# Editing an antibody against YoeB

The target is the putative mRNA interferase YoeB, possibly a single domain of it. The binding site spans several strands and the neighboring helices and loops. The binder is an antibody Fv with heavy (HC) and light (LC) chains.

Target sequence: MSLYNLKFTKKSFKDFQKLKSEKLDNKARKLWTELKNNPRPISSEKLVGNLKGCYSLRINIKHRLIYEIFEDEKIVLIISLSGHYE

Starting design: VH: EVQLVESGGGLVKPGGSLRLSCAASGFTFSSFSMNWVRQAPGKGLEWVGRIEPKSSGGPTDYAAPVKGRFTISRDDSKNTLYLQMNSLKSEDTAVYYCTTSVKWSEDSPAKNYWGQGTLVTVSS VL: QSVLTQPPSVSGAPGQRVTISCTGSSSNIEDYIYVYWYQQLPGTAPKLIIYGNNKRPSGVPDRFSASKSGPSASLAITGLQAEDEADYYCQSRAIRGSGALVFGTGTKVTVL

Each chain is numbered sequentially, not by an antibody scheme. Binder residues are marked HC or LC, and unmarked residues belong to the target. The site includes acidic Glu68, Glu71, Asp72 and Glu73, nonpolar Phe70, Ile75, Leu77 and Ile79, and several lysines.

All structures here, and all verdicts on whether binding rises, falls or holds, come from computation rather than measurement.

## 1. What does LC Tyr34Met do?

LC Tyr34, in CDR-L1, rests against Glu73 and Ile75. The edit is computed to be unfavorable. The variant cannot be placed reliably on the target, perhaps because flexible methionine replaces a broad, rigid ring poorly.

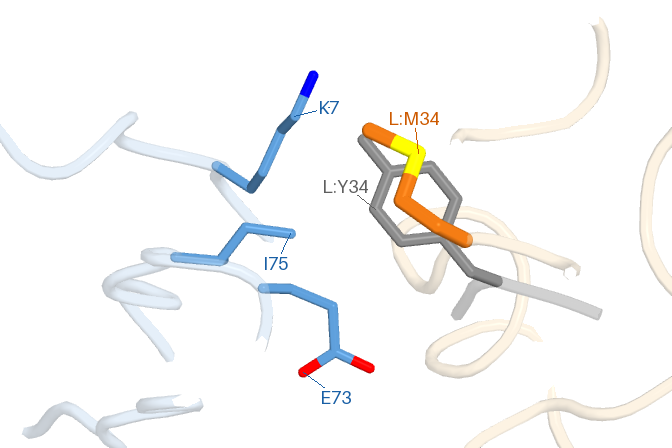
LC Tyr34Met near Lys7, Glu73 and Ile75, with the old side chain gray, the new one orange and target residues blue. Here and below, any dashes link polar atoms that lie close in one sampled model; the description keeps to bonds found in a majority of the models.

## 2. How does LC Ile33Leu fare?

LC Ile33, also in CDR-L1, packs against Phe70. The swap is computed to be favorable and becomes the best design so far. The pose shifts: leucine reaches Lys7 and Ile75 as well, and LC Glu30 settles against Lys10, although LC Tyr32 leaves Lys7 and Thr9. Branching farther from the backbone probably fits this patch better.

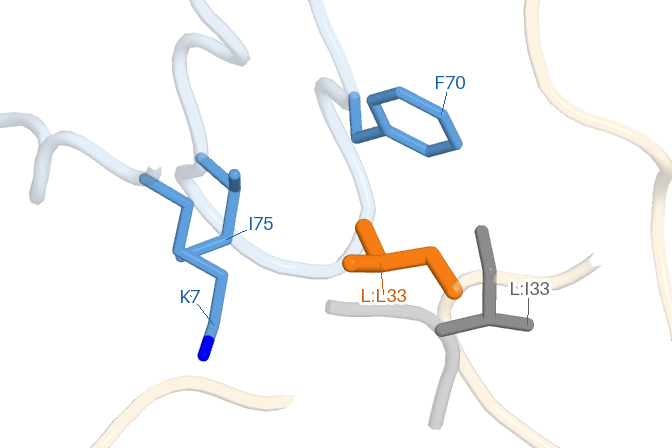
LC Ile33Leu near Lys7, Phe70 and Ile75.

## 3. What follows from LC Glu30Leu, Leu33Ile and Tyr34Glu?

LC Glu30 touches Thr9 and Lys10, hydrogen bonding to the latter's backbone. LC Leu33 covers Lys7, Phe70 and Ile75, and LC Tyr34 meets Lys7, Glu73 and Ile75. Together the edits are computed to be unfavorable, and no dependable pose emerges. Undoing the leucine, removing a hydrogen bond and placing an acid near Glu73 could each contribute.

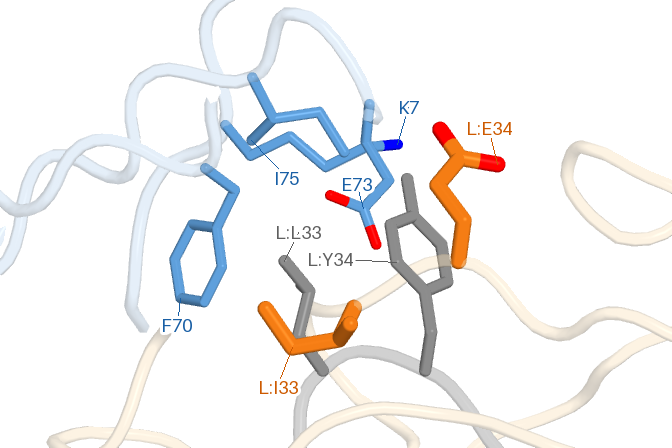
LC Tyr34Glu and LC Leu33Ile near Lys7, Phe70, Glu73 and Ile75.

## 4. What about HC Glu52Lys?

HC Glu52, in CDR-H2, makes no lasting target contact. The charge reversal is computed to be neutral and is not kept. Lysine forms a salt bridge with Glu71 and a hydrogen bond to the Ile69 backbone, but CDR-L1 loses packing on Lys7 and Lys10, possibly canceling the gain.

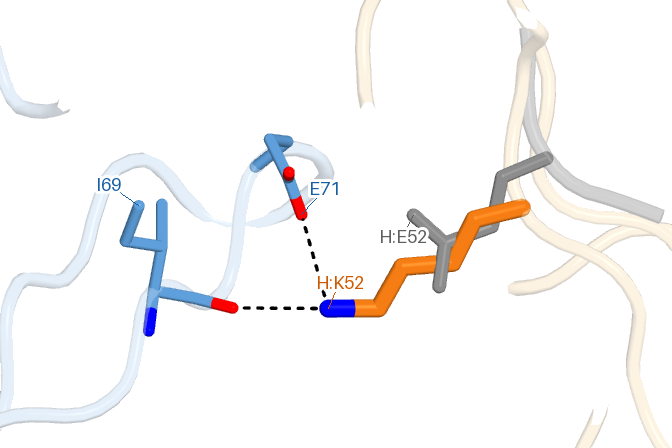
HC Glu52Lys near Ile69 and Glu71.

## 5. How do HC Glu52Lys, HC Ser56Ala and LC Arg93Lys combine?

HC Glu52 lacks a steady partner, and HC Ser56 grazes Arg40 and Glu71. LC Arg93, in CDR-L3, pairs with Glu68 and lies against Phe70. This combination is computed to be strongly favorable, and all three edits carry forward.

HC Lys52 pairs with Glu71 despite nearby Arg40, and HC Ala56 packs on Glu71. LC Lys93 keeps Phe70 but switches its salt bridges to Asp72 and Glu73. Matching three consecutive acids with two lysines is a plausible explanation, though HC Glu52Lys alone was not enough.

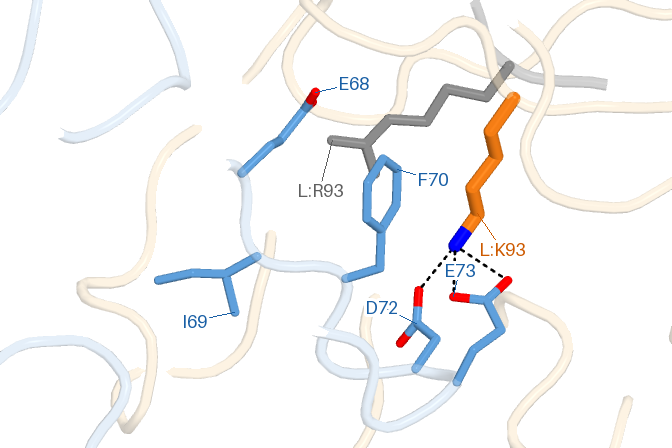
LC Arg93Lys near Glu68, Ile69, Phe70, Asp72 and Glu73.

## 6. What happens with HC Ser33Arg?

HC Ser33, in CDR-H1, hydrogen bonds to Asp72. Arginine here is computed to be unfavorable. It forms salt bridges with Glu71 and Asp72, but HC Lys52, HC Ala56 and HC Ser101 lose packing on those acids. The long side chain seems to crowd out its neighbors.

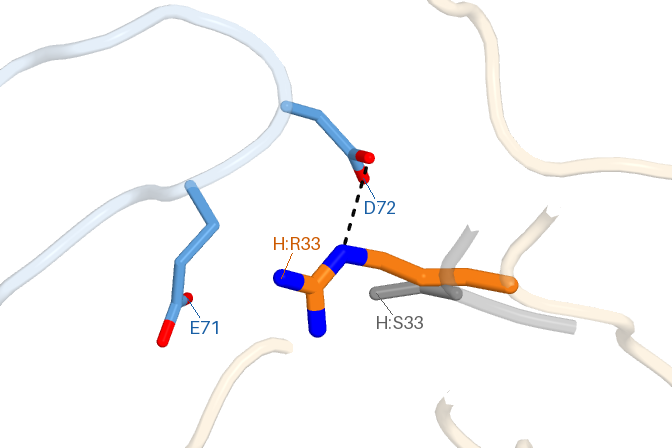
HC Ser33Arg near Glu71 and Asp72.

## 7. Where do HC Lys52Arg, HC Ser101Asp and LC Ala94Val lead?

HC Lys52 pairs with Glu71, HC Ser101 in CDR-H3 hydrogen bonds to Asp72, and LC Ala94 skims Glu68 and Phe70. The variant is computed to be strongly unfavorable. HC Arg52 holds no steady contact, HC Asp101 puts negative charge beside Asp72, and LC Val94 stays marginal. HC Trp104 also loses its backbone bond to Asp72. Repulsion and the missing salt bridge are both likely costs.

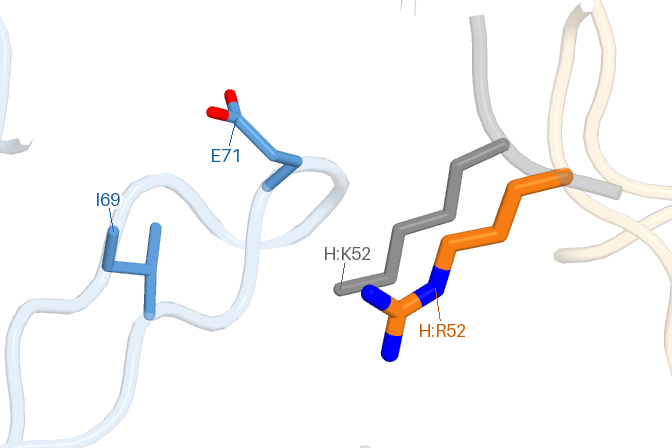
HC Lys52Arg near Ile69 and Glu71.

## 8. What comes of LC Lys93Asn, Ala94Lys and Ile95Met?

In CDR-L3, LC Lys93 bridges Asp72 and Glu73 and touches Phe70, LC Ala94 brushes Glu68 and Phe70, and LC Ile95 sits on Leu77. The set is computed to be unfavorable. LC Asn93 offers only a hydrogen bond to Glu73, while the other two positions keep similar contacts. The lost salt bridges are the likeliest cause.

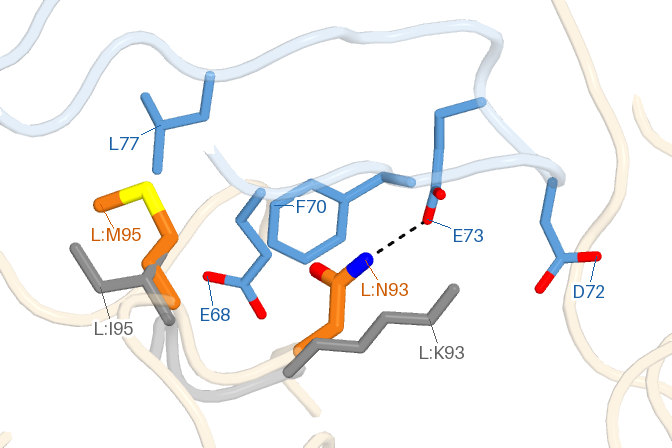
LC Lys93Asn and LC Ile95Met near Glu68, Phe70, Asp72, Glu73 and Leu77.

## 9. What is the effect of LC Arg96Tyr?

LC Arg96 lies against Cys54 and Ile79, and its backbone hydrogen bonds to Glu68. Tyrosine is computed to be neutral, so arginine stays. The backbone bond and Ile79 packing survive while the Cys54 contact goes, suggesting that charge is dispensable here.

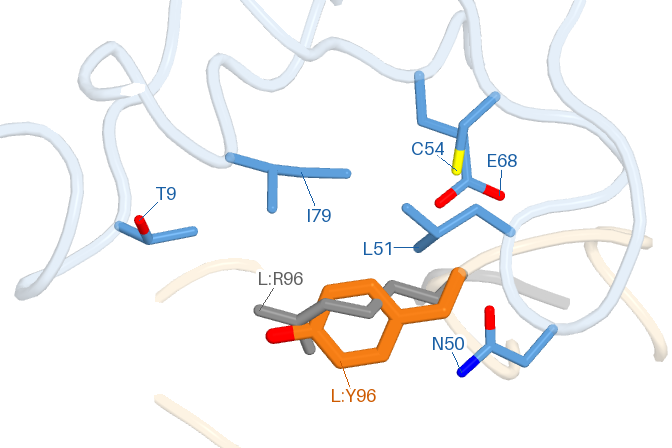
LC Arg96Tyr near Thr9, Cys54, Glu68 and Ile79.

## 10. How do HC Ser33Thr, LC Leu33Phe and LC Ser98Ala perform?

HC Ser33 bonds to Asp72, LC Leu33 now packs on Phe70, and LC Ser98 grazes Lys52, Gly53 and Glu68. Their replacement is computed to be unfavorable. Threonine keeps the bond, phenylalanine adds Lys7 and Ile75, and alanine just brushes Glu68. HC Lys52 loses packing on Glu71, but the contacts do not clearly explain the decline.

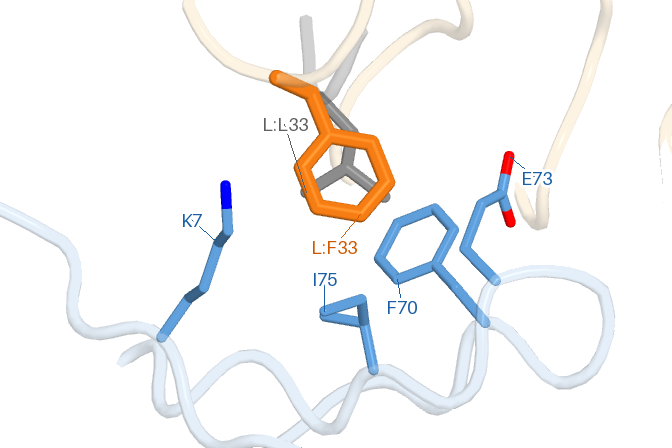
LC Leu33Phe near Lys7, Phe70, Glu73 and Ile75.

## 11. What do HC Ser101Gln, LC Arg96Leu and LC Ser98Met bring?

HC Ser101 bonds to Asp72, LC Arg96 contacts Cys54, Glu68 and Ile79, and LC Ser98 skims Lys52, Gly53 and Glu68. The result is computed to be strongly unfavorable. Glutamine touches Asp72 without a hydrogen bond, and leucine retains only the backbone bond to Glu68. These losses apparently outweigh methionine's new packing on Lys52 and Gly53 and its backbone bond to Glu68.

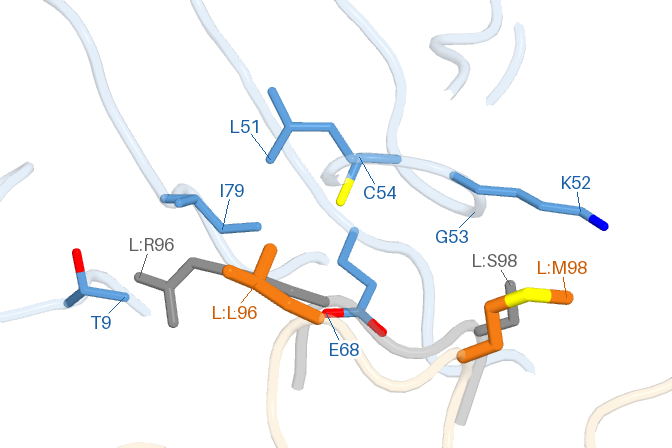
LC Arg96Leu and LC Ser98Met near Lys52, Gly53, Cys54, Glu68 and Ile79.

## 12. What about HC Ser33Asp, HC Val102Pro and LC Leu33Met?

HC Ser33 bonds to Asp72, HC Val102 lightly touches Asp72 and Glu73, and LC Leu33 rests on Phe70. This trio is computed to be unfavorable. Methionine keeps Phe70 and proline remains peripheral, but aspartate trades a hydrogen bond for like charge beside Asp72. The salt bridge from HC Lys52 to Glu71 also disappears, so poorer charge matching is probably involved.

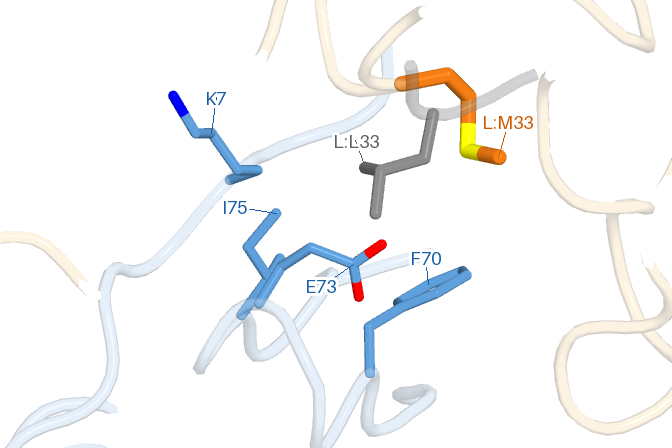
LC Leu33Met near Lys7, Phe70, Glu73 and Ile75.

## 13. How does LC Ile95Glu turn out?

LC Ile95 packs against Leu77. On its own, the edit is computed to be strongly unfavorable, leaving no trustworthy pose. Burying a carboxylate against nonpolar Leu77, with Glu68 nearby, is likely to be costly.

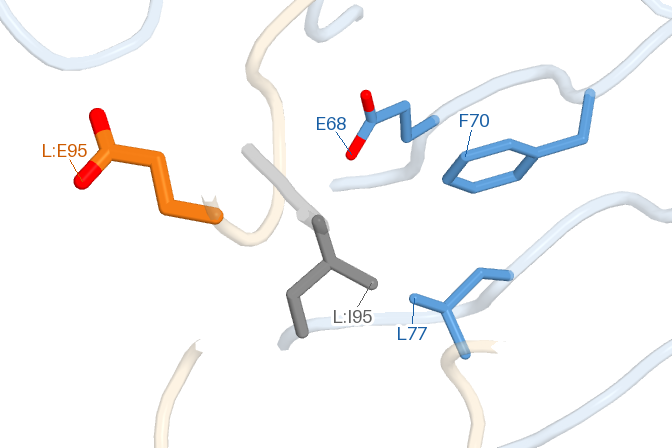
LC Ile95Glu, laid onto the earlier design's pose, near Glu68, Phe70 and Leu77.

## 14. What follows from HC Ala56Val, HC Asp107Asn and LC Ala94Leu?

HC Ala56 touches Glu71, HC Asp107 in CDR-H3 has no steady partner, and LC Ala94 skims Glu68 and Phe70. The variant is computed to be favorable and becomes the best design so far. Valine packs on Arg40 instead, asparagine stays out of contact, and leucine remains marginal. LC Lys93 gains packing on Glu73. The new packing may help, as may shedding a negative charge near an acidic site, but the contributions cannot be separated.

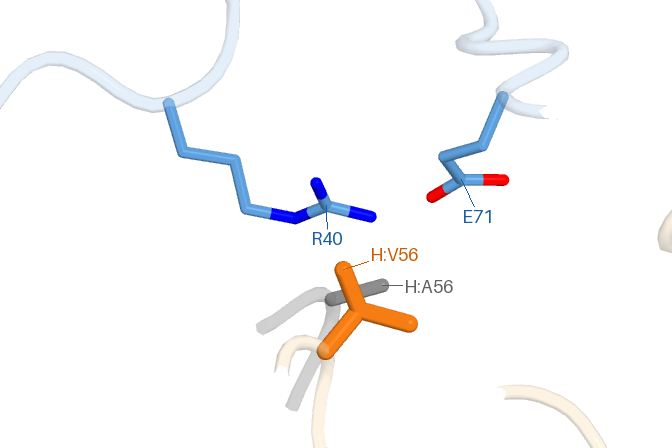
HC Ala56Val near Arg40 and Glu71.

## 15. Where do HC Ser101Gln, HC Glu106Asp and LC Gly99Met lead?

HC Ser101 bonds to Asp72, HC Glu106 grazes Asn5, and LC Gly99 brushes Glu68 and Phe70. These edits are computed to be strongly unfavorable, and the binder finds no reliable placement. Losing the serine's hydrogen bond is one suspect, and restricting a flexible glycine is another.

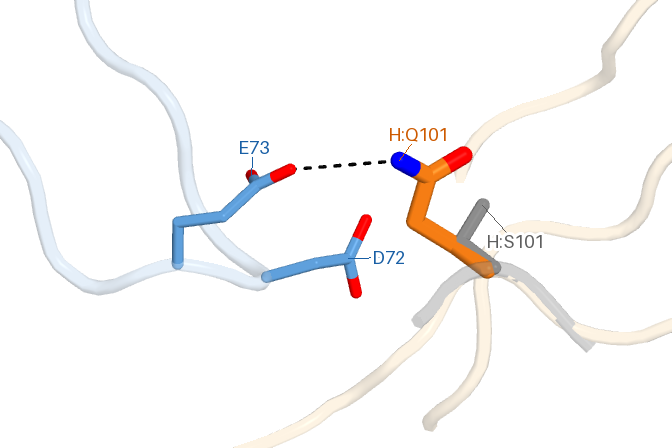
HC Ser101Gln near Asp72 and Glu73.

## 16. What does LC Lys93Arg do?

LC Lys93 bridges Asp72 and Glu73 and packs on the latter. Restoring arginine is computed to be unfavorable. Both salt bridges persist, but packing moves to Phe70, and LC Glu30 loses packing on Lys10. With the charge unchanged, lysine's slimmer tip probably makes the difference.

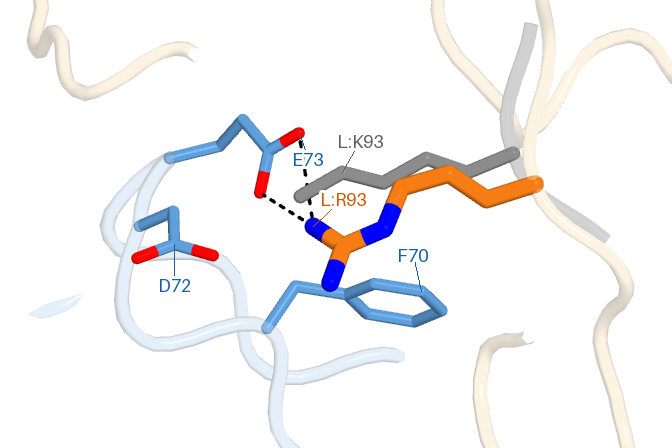
LC Lys93Arg near Phe70, Asp72 and Glu73.

## 17. How do HC Ser101Asn, LC Ile29Tyr and LC Ile95Lys fare?

HC Ser101 bonds to Asp72, LC Ile29 in CDR-L1 has no lasting contact, and LC Ile95 sits on Leu77. The combination is computed to be strongly unfavorable. None of the new residues engages steadily, and the pose shifts, bringing CDR-H3 to Leu3. HC Lys52 loses its salt bridge, and HC Trp104 releases Asp72 and Glu73. Removing two anchors at once probably unseats the binder.

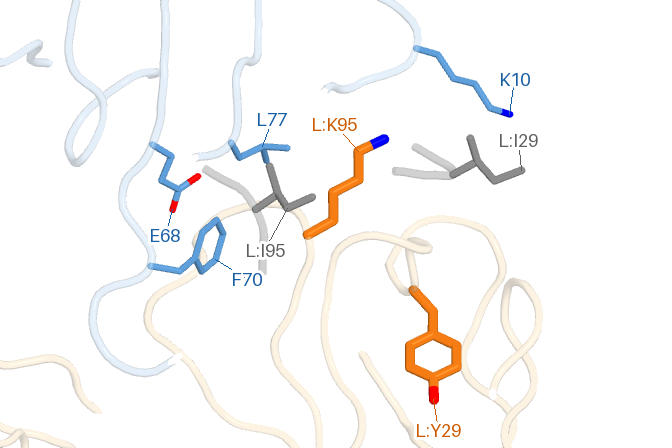
LC Ile95Lys and LC Ile29Tyr near Lys10, Glu68, Phe70 and Leu77.

## Which design comes out best?

Variant 14 is the overall best, with a confidently modeled interface and predicted binding far better than at the start. It carries HC Glu52Lys, Ser56Val and Asp107Asn, plus LC Ile33Leu, Arg93Lys and Ala94Leu.

Final design: VH: EVQLVESGGGLVKPGGSLRLSCAASGFTFSSFSMNWVRQAPGKGLEWVGRIKPKSVGGPTDYAAPVKGRFTISRDDSKNTLYLQMNSLKSEDTAVYYCTTSVKWSENSPAKNYWGQGTLVTVSS VL: QSVLTQPPSVSGAPGQRVTISCTGSSSNIEDYLYVYWYQQLPGTAPKLIIYGNNKRPSGVPDRFSASKSGPSASLAITGLQAEDEADYYCQSKLIRGSGALVFGTGTKVTVL

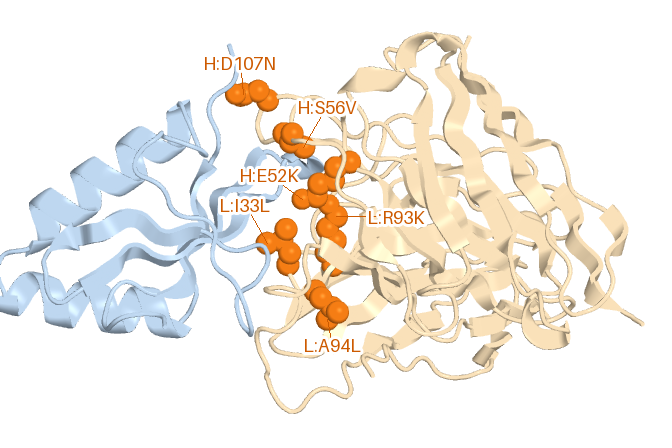
The final complex, with the target pale blue, the binder pale orange and side chains that differ from the start as orange spheres.

## What does this target want from a binder?

The predictions favor lysines facing the acidic stretch: LC Lys93 for Asp72 and Glu73, and, with less direct support, HC Lys52 for Glu71. Small hydroxyl side chains at HC Ser33 and HC Ser101 suit Asp72, although the latter was never edited alone. The HC Trp104 backbone and LC Tyr36 add hydrogen bonds to Asp72 and Glu73, respectively.

They also favor close packing, with LC Leu33 on Phe70, the LC Tyr34 ring on Glu73 and nonpolar LC Ile95 on Leu77. LC Arg96 bonds to Glu68 through its backbone, and tyrosine serves about equally there.

The predictions argue against acids beside Asp72, charge against Leu77, and arginine at HC position 33 or LC position 93. An added salt bridge appears to help only when the surrounding contacts survive.